User: The target sequence is: MKTLVATLIGPDKTGLVKQLAALIHQHHGSWQGSAMSELAGYFAGIVEIQVPAEHSDKLERALKSLPEFQVQLVEGKGPTLQGQQLRLTVTANDRLGIIQEVTDILDSLHISVKSLKTHSHPAPITGIALFEAQSTLTLPHGQTLGDLQSRLEALSDDLVVDIELL
The starting binder sequence is: NEAARQQRLRNVAKATRDFRDVLETFLRQLANGELSPEEIAATLAELGFLFRRVQKAVRLFAEGEEEEARAN

Folding the sequences together gives this model.
């Protein structure tokens, strides 16, 4: 058994995930973890595939031959960081540099980011758009939720933090 | 110190006024039938954010009171 990690990007269209799943299944691959999304008219993401070594080369060629997608493949590595997982949600008035400010704090606390989703949405009455970032984090041993929350909240008065233990 | 305490109180008052002002506008727009379902959902999200700012300001004030009490 071999672990493949594939990235893909192409124009968004109906049935794309089904097409990808069928192709992987046809070549004896098993779809494991994934994260995929449409943004600005393009569908992109990452998928982990378990496949017998004798089928790996054909699967790789089939994936790279998808006519509407740019595909990159690597062989999967072993287990990653261990620690308490949590979901962080940061909401603030949208402004330049907010992601950098947040990630600087995460880095200073040695916190591993497993995923990050961001979006800006309207605030119809005030007219100042809201920025929201949702992230799954791995909190290293020795770090506390209180430290993380306090550091983030100190960035500005308009920044609010929600932390959920997973 | 007293200056920091007063600033924390001002922060509570400002967050509360911001929440009140948006809530009052929302209620008026609802009564007048001025909002689509999408606009209602967006405004409720806006109100939720502002209320969490009130909650944050109140918590920081309470934490400041505890810290001042321990220092004395």
């Amino acid at each position: 058994m071999k672990t493949l990690v594939a990235t893909l990007i192409g124009p968004d269209k109906t049935g794309l995930v089904k097409q990808l799943a069928a192709l992987i299944h046809q070549h004896h691959g098993s779809w494991q973890g994934s994260a995929m999304s449409e943004l600005a008219g393009y569908f992109a993401g990452i998928v982990e595939i378990q496949v017998p070594a004798e089928h790996s080369d054909k699967l790789e060629r089939a994936l790279k031959s998808l006519p509407e997608f740019q595909v990159q493949l690597v062989e999967g590595k072993g287990p990653t960081l261990q620690g308490q997982q949590l979901r962080l949600t940061v909401t603030a008035n949208d402004r330049l540099g907010i992601i950098q400010e947040v990630t600087d704090i995460l880095d200073s606390l040695h916190i591993s980011v497993k995923s990050l989703k961001t979006h800006s949405h309207p605030a119809p009455i005030t007219g100042i758009a809201l920025f929201e970032a949702q992230s799954t984090l791995t909190l290293p041993h020795g770090q506390t939720l209180g430290d993380l929350q306090s550091r983030l909240e100190a960035l500005s008065d308009d920044l609010v933090v929600d932390i959920e233990l997973l | 110190n007293e200056a920091a305490r007063q600033q924390r109180l001002r922060n509570v008052a400002k967050a509360t006024r911001d929440f009140r002002d948006v809530l009052e506008t929302f209620l008026r727009q609802l009564a007048n039938g001025e909002l689509s379902p999408e606009e209602i959902a967006a405004t409720l999200a806006e109100l939720g954010f502002l209320f969490r700012r009130v909650q944050k300001a109140v918590r920081l004030f309470a934490e400041g009171e505890e810290e001042e009490a321990r220092a004395n």
Where do they meet?

Model: The target is a glycine cleavage system transcriptional repressor from Aeromonadaceae, possibly one domain of it. The 72-residue minibinder meets it mainly through helix 2. Binder E46 sits against the target's P124, I125 and T126 loop, helped by V22 and T25 from helix 1. Binder F49 lies on a strand surface that includes target T91, A92, L130 and V160. Binder R52, R53, K56 and R59 face an acidic region around target E153, D158 and D162. All structures and binding outcomes here are computed, not measured.

User: Is the E68D design worth pursuing for binding?

Model: Not for binding, which is predicted to stay about the same. Binder position 68 lies near the end of helix 2, where neither glutamate nor the shorter aspartate keeps contact with the target. The starting design remains the current lead.

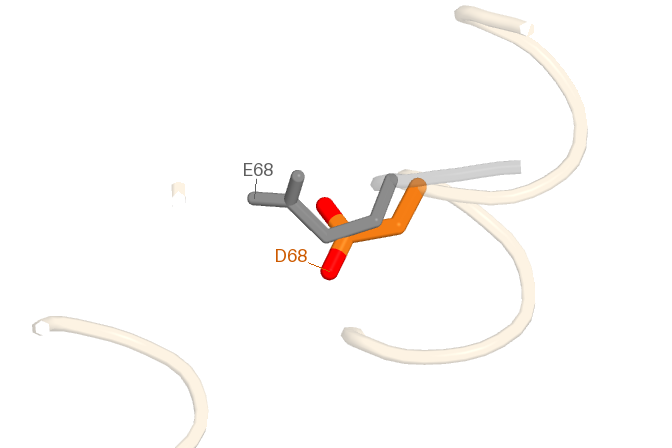
E68D has no target residue near enough to draw; close-ups show the old side chain in gray, the new one in orange and target residues in blue. Only one of the repeated predictions is pictured each time, with dashes for its possible hydrogen bonds; the text counts only contacts that most of the models share.

User: Does T25Y bring about stronger binding than the current lead's?

Model: No, predicted binding weakens, so T25 stays. This helix 1 threonine rests against target I125, and with tyrosine the binder cannot be placed reliably. The ring may be too bulky beside the loop, though there are no dependable new contacts to confirm that.

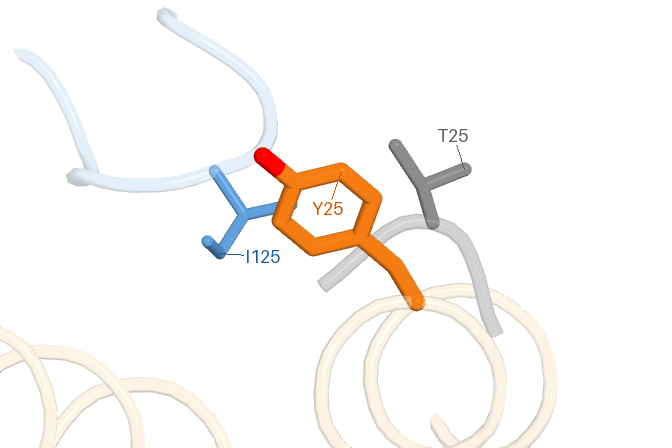
T25Y beside target I125.

User: Up, down or flat: how does N11R+K56Y affect binding?

Model: Flat in the prediction, and neither substitution is kept. Binder N11 only grazes target D157, whereas R11 rests on it and hydrogen-bonds to the backbone of D157 and L159. On helix 2, Y56 gives up lysine's hydrogen bonds to the backbone of target E153, S156 and L159. It bonds to the E153 side chain instead and reaches V160 and V161. Neighboring contacts also shift, so gains and losses may cancel.

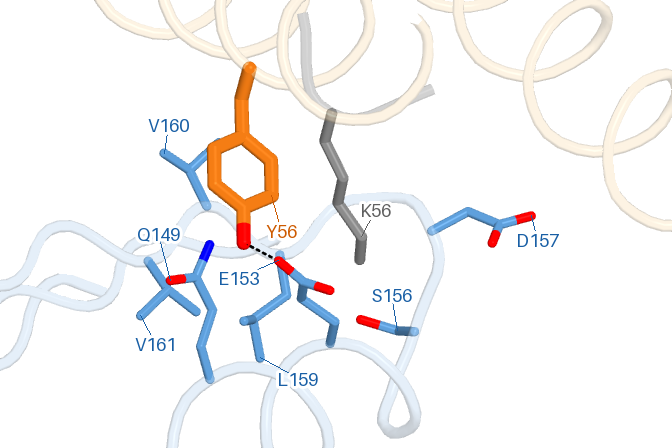
K56Y with target E153, S156, L159, V160 and V161.

User: Does E46D+F49V make this a better binder?

Model: No, it is predicted to be much the same, and the current lead stands. The shorter D46 loses glutamate's hydrogen bonds to target I125 and T126 but finds one to H121. V49 retains only target T91 from the broad patch that phenylalanine covers. Binder R53 gains hydrogen bonds to target N93 and the D158 backbone, which may compensate.

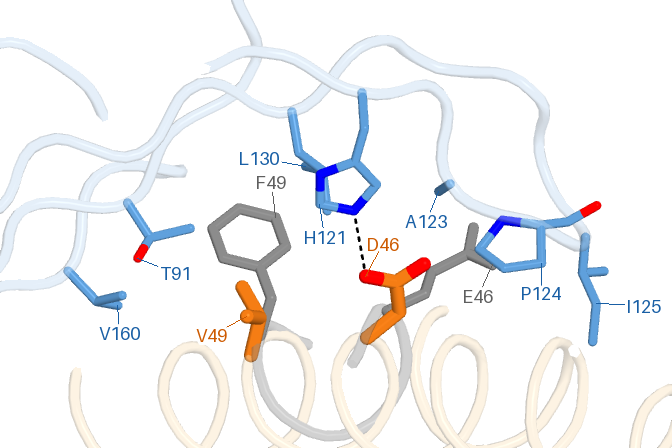
E46D+F49V with target T91, H121, A123, P124, I125, L130 and V160.

User: Would you expect F49L+R59Q to loosen the binder's hold?

Model: No, the modelled hold is about unchanged, and the pair is not carried forward. L49 touches target T91 and L130, a smaller footprint than phenylalanine's, and Q59 loses the salt bridge to target E153. Binder R53 again picks up hydrogen bonds to target N93 and the D158 backbone, so the interface seems able to rearrange around these losses.

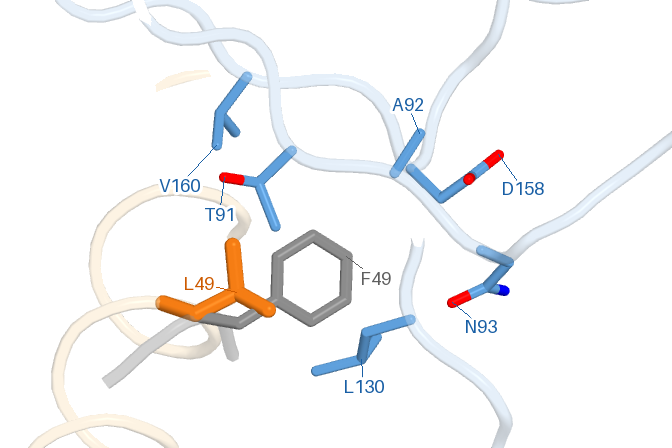
F49L with target T91, A92, N93, L130, D158 and V160.

User: Is L60Y worth pursuing?

Model: Not for predicted binding, which stays level, so L60 remains. This helix 2 leucine just brushes target E153, while tyrosine hydrogen-bonds to it. A bond at the rim of an interface competes with water, which may be why it adds so little.

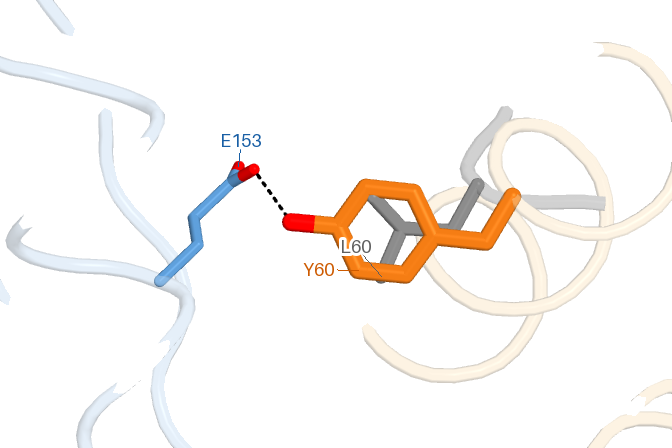
L60Y beside target E153.

User: Does E46I give stronger binding than the current lead?

Model: No, computed binding weakens, and the substitution is dropped. Binder E46 hydrogen-bonds to the backbone of target I125 and T126 and to the T126 side chain. Isoleucine's side chain can make no such bonds, and the design has no trustworthy bound arrangement. Losing that polar attachment is a plausible cause.

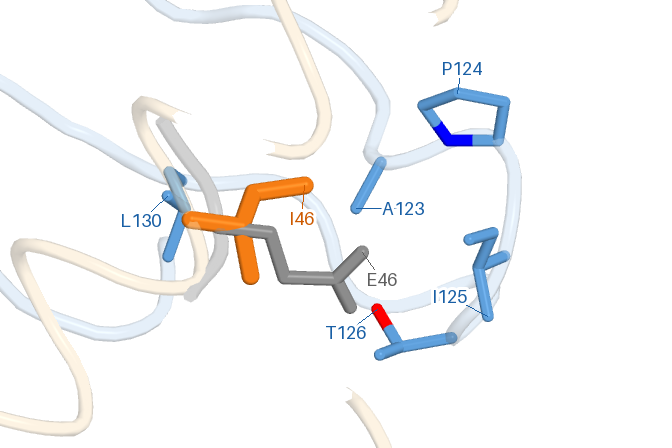
E46I with target A123, P124, I125, T126 and L130.

User: Is binding up, down or flat with T25W+F49K?

Model: Down, by prediction, so the current lead is unchanged. The binder's placement becomes uncertain. Tryptophan puts a large ring where T25 meets target I125, and lysine puts a charge where F49 covers target L130 and V160. Either could hurt, and this design cannot separate them.

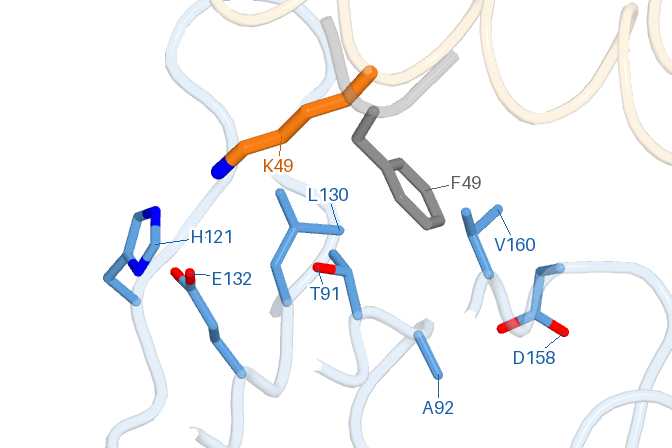
F49K with target T91, A92, L130, E132, D158 and V160.

User: Does E46Y make it a better binder?

Model: Yes, it is predicted to, and this design becomes the current lead. Y46 gives up glutamate's bonds to the loop backbone but still hydrogen-bonds to target T126, and it lies against A123, P124, T126 and L130. The gain comes even though binder V22 and T43 ease away from target I125, and binder A42 from P124. Tyrosine probably suits this spot because it combines a broad nonpolar face with a polar tip, which isoleucine lacks.

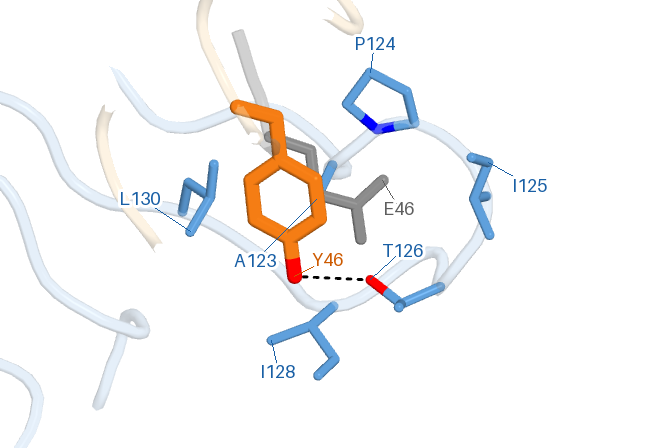
E46Y with target A123, P124, I125, T126, I128 and L130.

User: Would you expect Y46R+R52A to loosen the hold?

Model: Yes, the predicted hold loosens greatly, so Y46 and R52 stay. The pair removes both the ring against the target loop and the arginine that touches target V160 and forms a salt bridge with D162. No reliable complex emerges, and the loss cannot be assigned to either substitution alone.

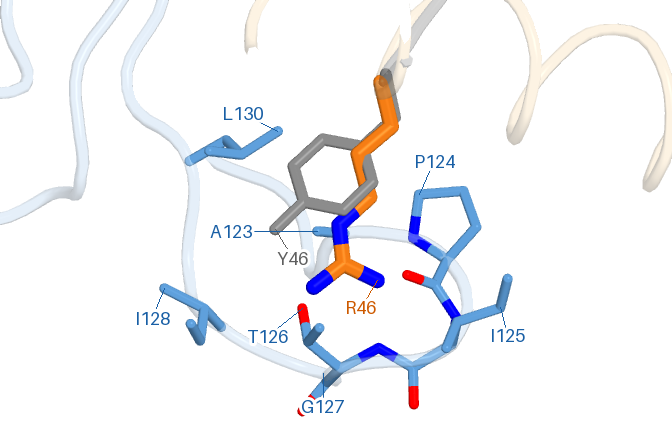
Y46R laid onto the earlier design's pose, with target A123, P124, I125, T126 and L130.

User: Is V22A worth pursuing for binding?

Model: No, it is predicted to bind worse and is set aside. Binder V22 only skims target I125 and T126, and alanine keeps just a faint contact with I125. Binder T43 gains contact with target P124 and I125, but Y46 no longer rests on T126. Valine may therefore help seat the tyrosine against the loop.

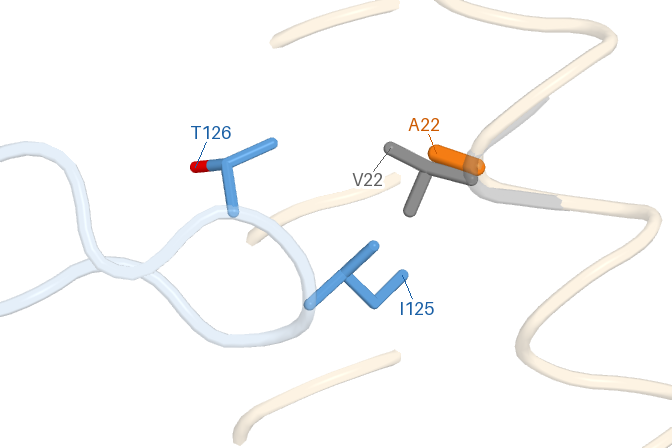
V22A beside target I125 and T126.

User: Does N11Y strengthen binding over the current lead?

Model: No, predicted binding roughly matches it, and N11 stays. Tyrosine turns a glancing contact with target D157 into close packing and a backbone hydrogen bond. As with the design containing R11, extra contacts from this part of helix 1 bring no evident benefit.

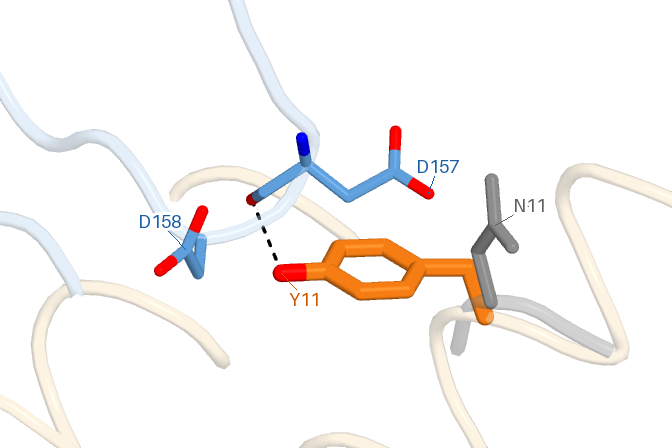
N11Y beside target D157 and D158.

User: Up, down or flat for F49V+R53H?

Model: Down in the prediction, so both are discarded. V49 keeps target T91 but loses A92, L130 and V160. H53 stays against target D158 and bonds to its backbone, but lacks arginine's contact with V160. Reduced coverage of the strands may be the cost. The earlier design with V49 holds level with D46 and R53, so the surroundings seem to matter and valine alone cannot be blamed.

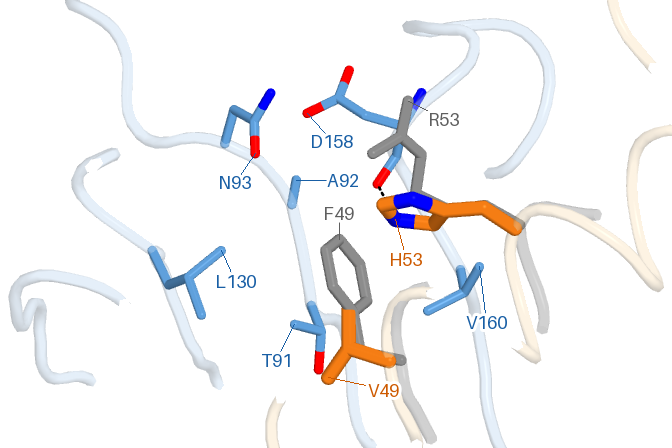
F49V+R53H with target T91, A92, N93, L130, D158 and V160.

User: Does V22Q make this a better binder?

Model: No, it is predicted to be a far worse one, and V22 is retained. Valine sits lightly by target I125 and T126, while glutamine leaves the binding arrangement unresolved. Together with V22A, this suggests that the position needs a compact hydrophobic side chain larger than alanine, perhaps to support the binder's own helix packing.

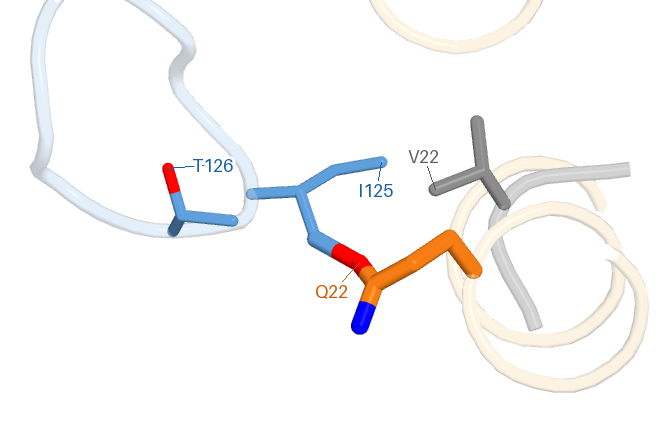
V22Q beside target I125 and T126.

User: Would you expect Q29M+K56L to loosen the binder's grip?

Model: Yes, the modelled grip loosens, and neither is adopted. Binder position 29 hardly reaches target I125 with either side chain. In the current lead, K56 hydrogen-bonds to the backbone of target E153, S156, D157 and L159, whereas L56 merely leans on E153 and D157. Binder Y46 also loses its packing against target T126, and R53 against V160. The lost lysine bonds are the likelier cause, although K56L is not tested alone.

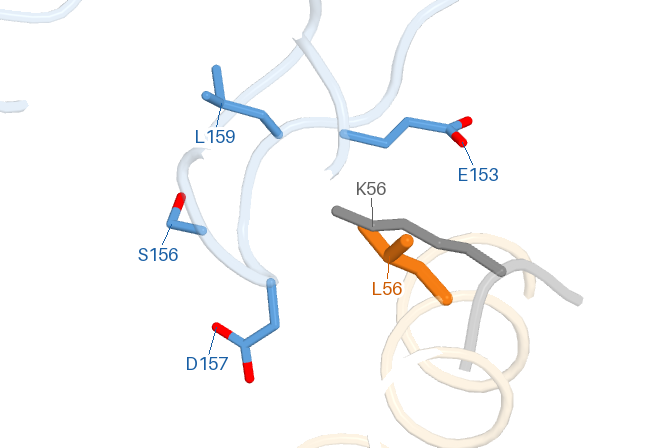
K56L with target E153, S156, D157 and L159.

User: Is the T43I design worth pursuing?

Model: Yes, it is predicted to bind better, and T43I joins E46Y in the current lead. Binder T43, about a helical turn from Y46, makes only slight contact with target P124 and I125. Isoleucine settles against both. It keeps threonine's branched shape but is larger and has no hydroxyl, which probably suits these nonpolar loop residues.

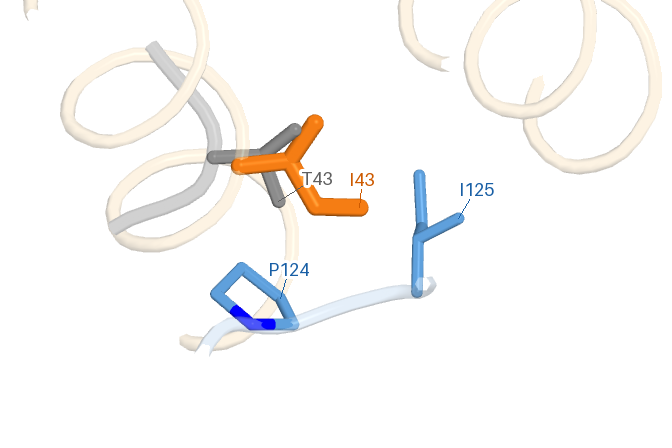
T43I beside target P124 and I125.

User: Does R52Y bring stronger binding than that?

Model: No, expected binding weakens, so the current lead keeps R52. Both side chains lie against target V160. Tyrosine adds a hydrogen bond to the target V161 backbone, and binder N11 gains one to target D157. These contacts do not explain the decline.

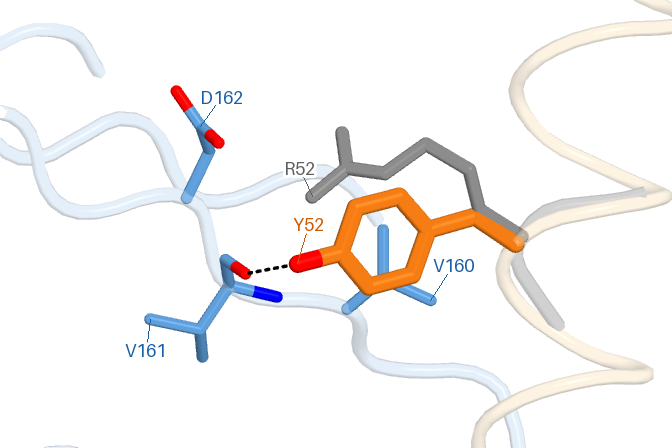
R52Y with target V160, V161 and D162.

User: Up, down or flat: what does F49Y+R52Q do to binding?

Model: Up, as predicted for the pair, and both enter the current lead. Y49 preserves phenylalanine's contacts with target T91, A92, L130 and V160 and adds a hydrogen bond to the D158 backbone. Q52 rests on target V160, as arginine does. Adding a polar bond without losing the ring's coverage is an appealing explanation, but neither substitution is tested alone.

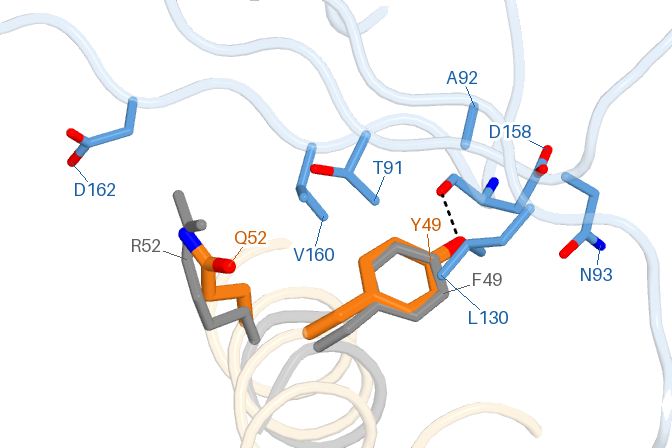
F49Y+R52Q with target T91, A92, L130, D158, V160 and D162.

User: Which design is best overall?

Model: The one carrying T43I+E46Y+F49Y+R52Q. It is predicted to bind far better than the start, and its interface is modelled with confidence.

Its sequence is: NEAARQQRLRNVAKATRDFRDVLETFLRQLANGELSPEEIAAILAYLGYLFQRVQKAVRLFAEGEEEEARAN

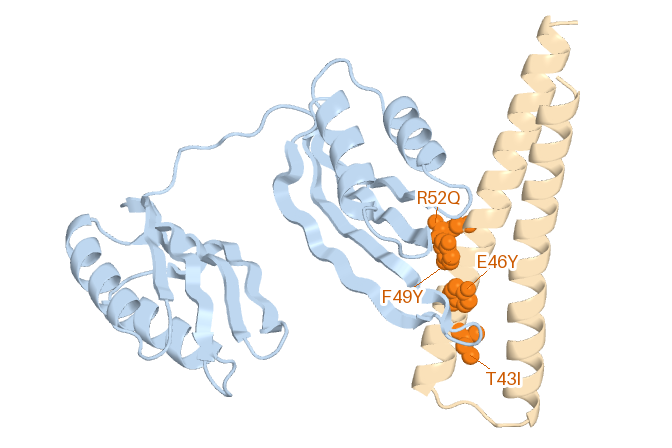
The whole final complex, with the target in pale blue, the binder in pale orange and the side chains of T43I+E46Y+F49Y+R52Q as orange spheres.

User: What does this target want from a binder?

Model: The predictions favor a helix that covers the target's loop and neighboring strands with nonpolar surface while supplying well-placed hydrogen bonds. At the loop, that means isoleucine at binder position 43 against target P124 and I125, and tyrosine at 46 bonding to T126. On the strands, they favor tyrosine at 49, reaching the target D158 backbone, paired with glutamine at 52 beside V160.

Toward the acidic region, the favored design keeps binder K56 for its bonds to the target backbone and R53 against target D158 and V160. Binder R59 pairs with target E153, though a design without that salt bridge holds level. On helix 1, the predictions favor keeping the compact V22 and T25.

They disfavor alanine or glutamine at binder position 22, a large ring at 25, isoleucine at 46 and tyrosine at 52. Arginine at 46, lysine at 49, alanine at 52, histidine at 53 and leucine at 56 are suspect, but only from paired substitutions. Extra hydrogen bonds from positions 11 and 60 bring no predicted gain, so where a contact forms appears to matter more than simply adding one.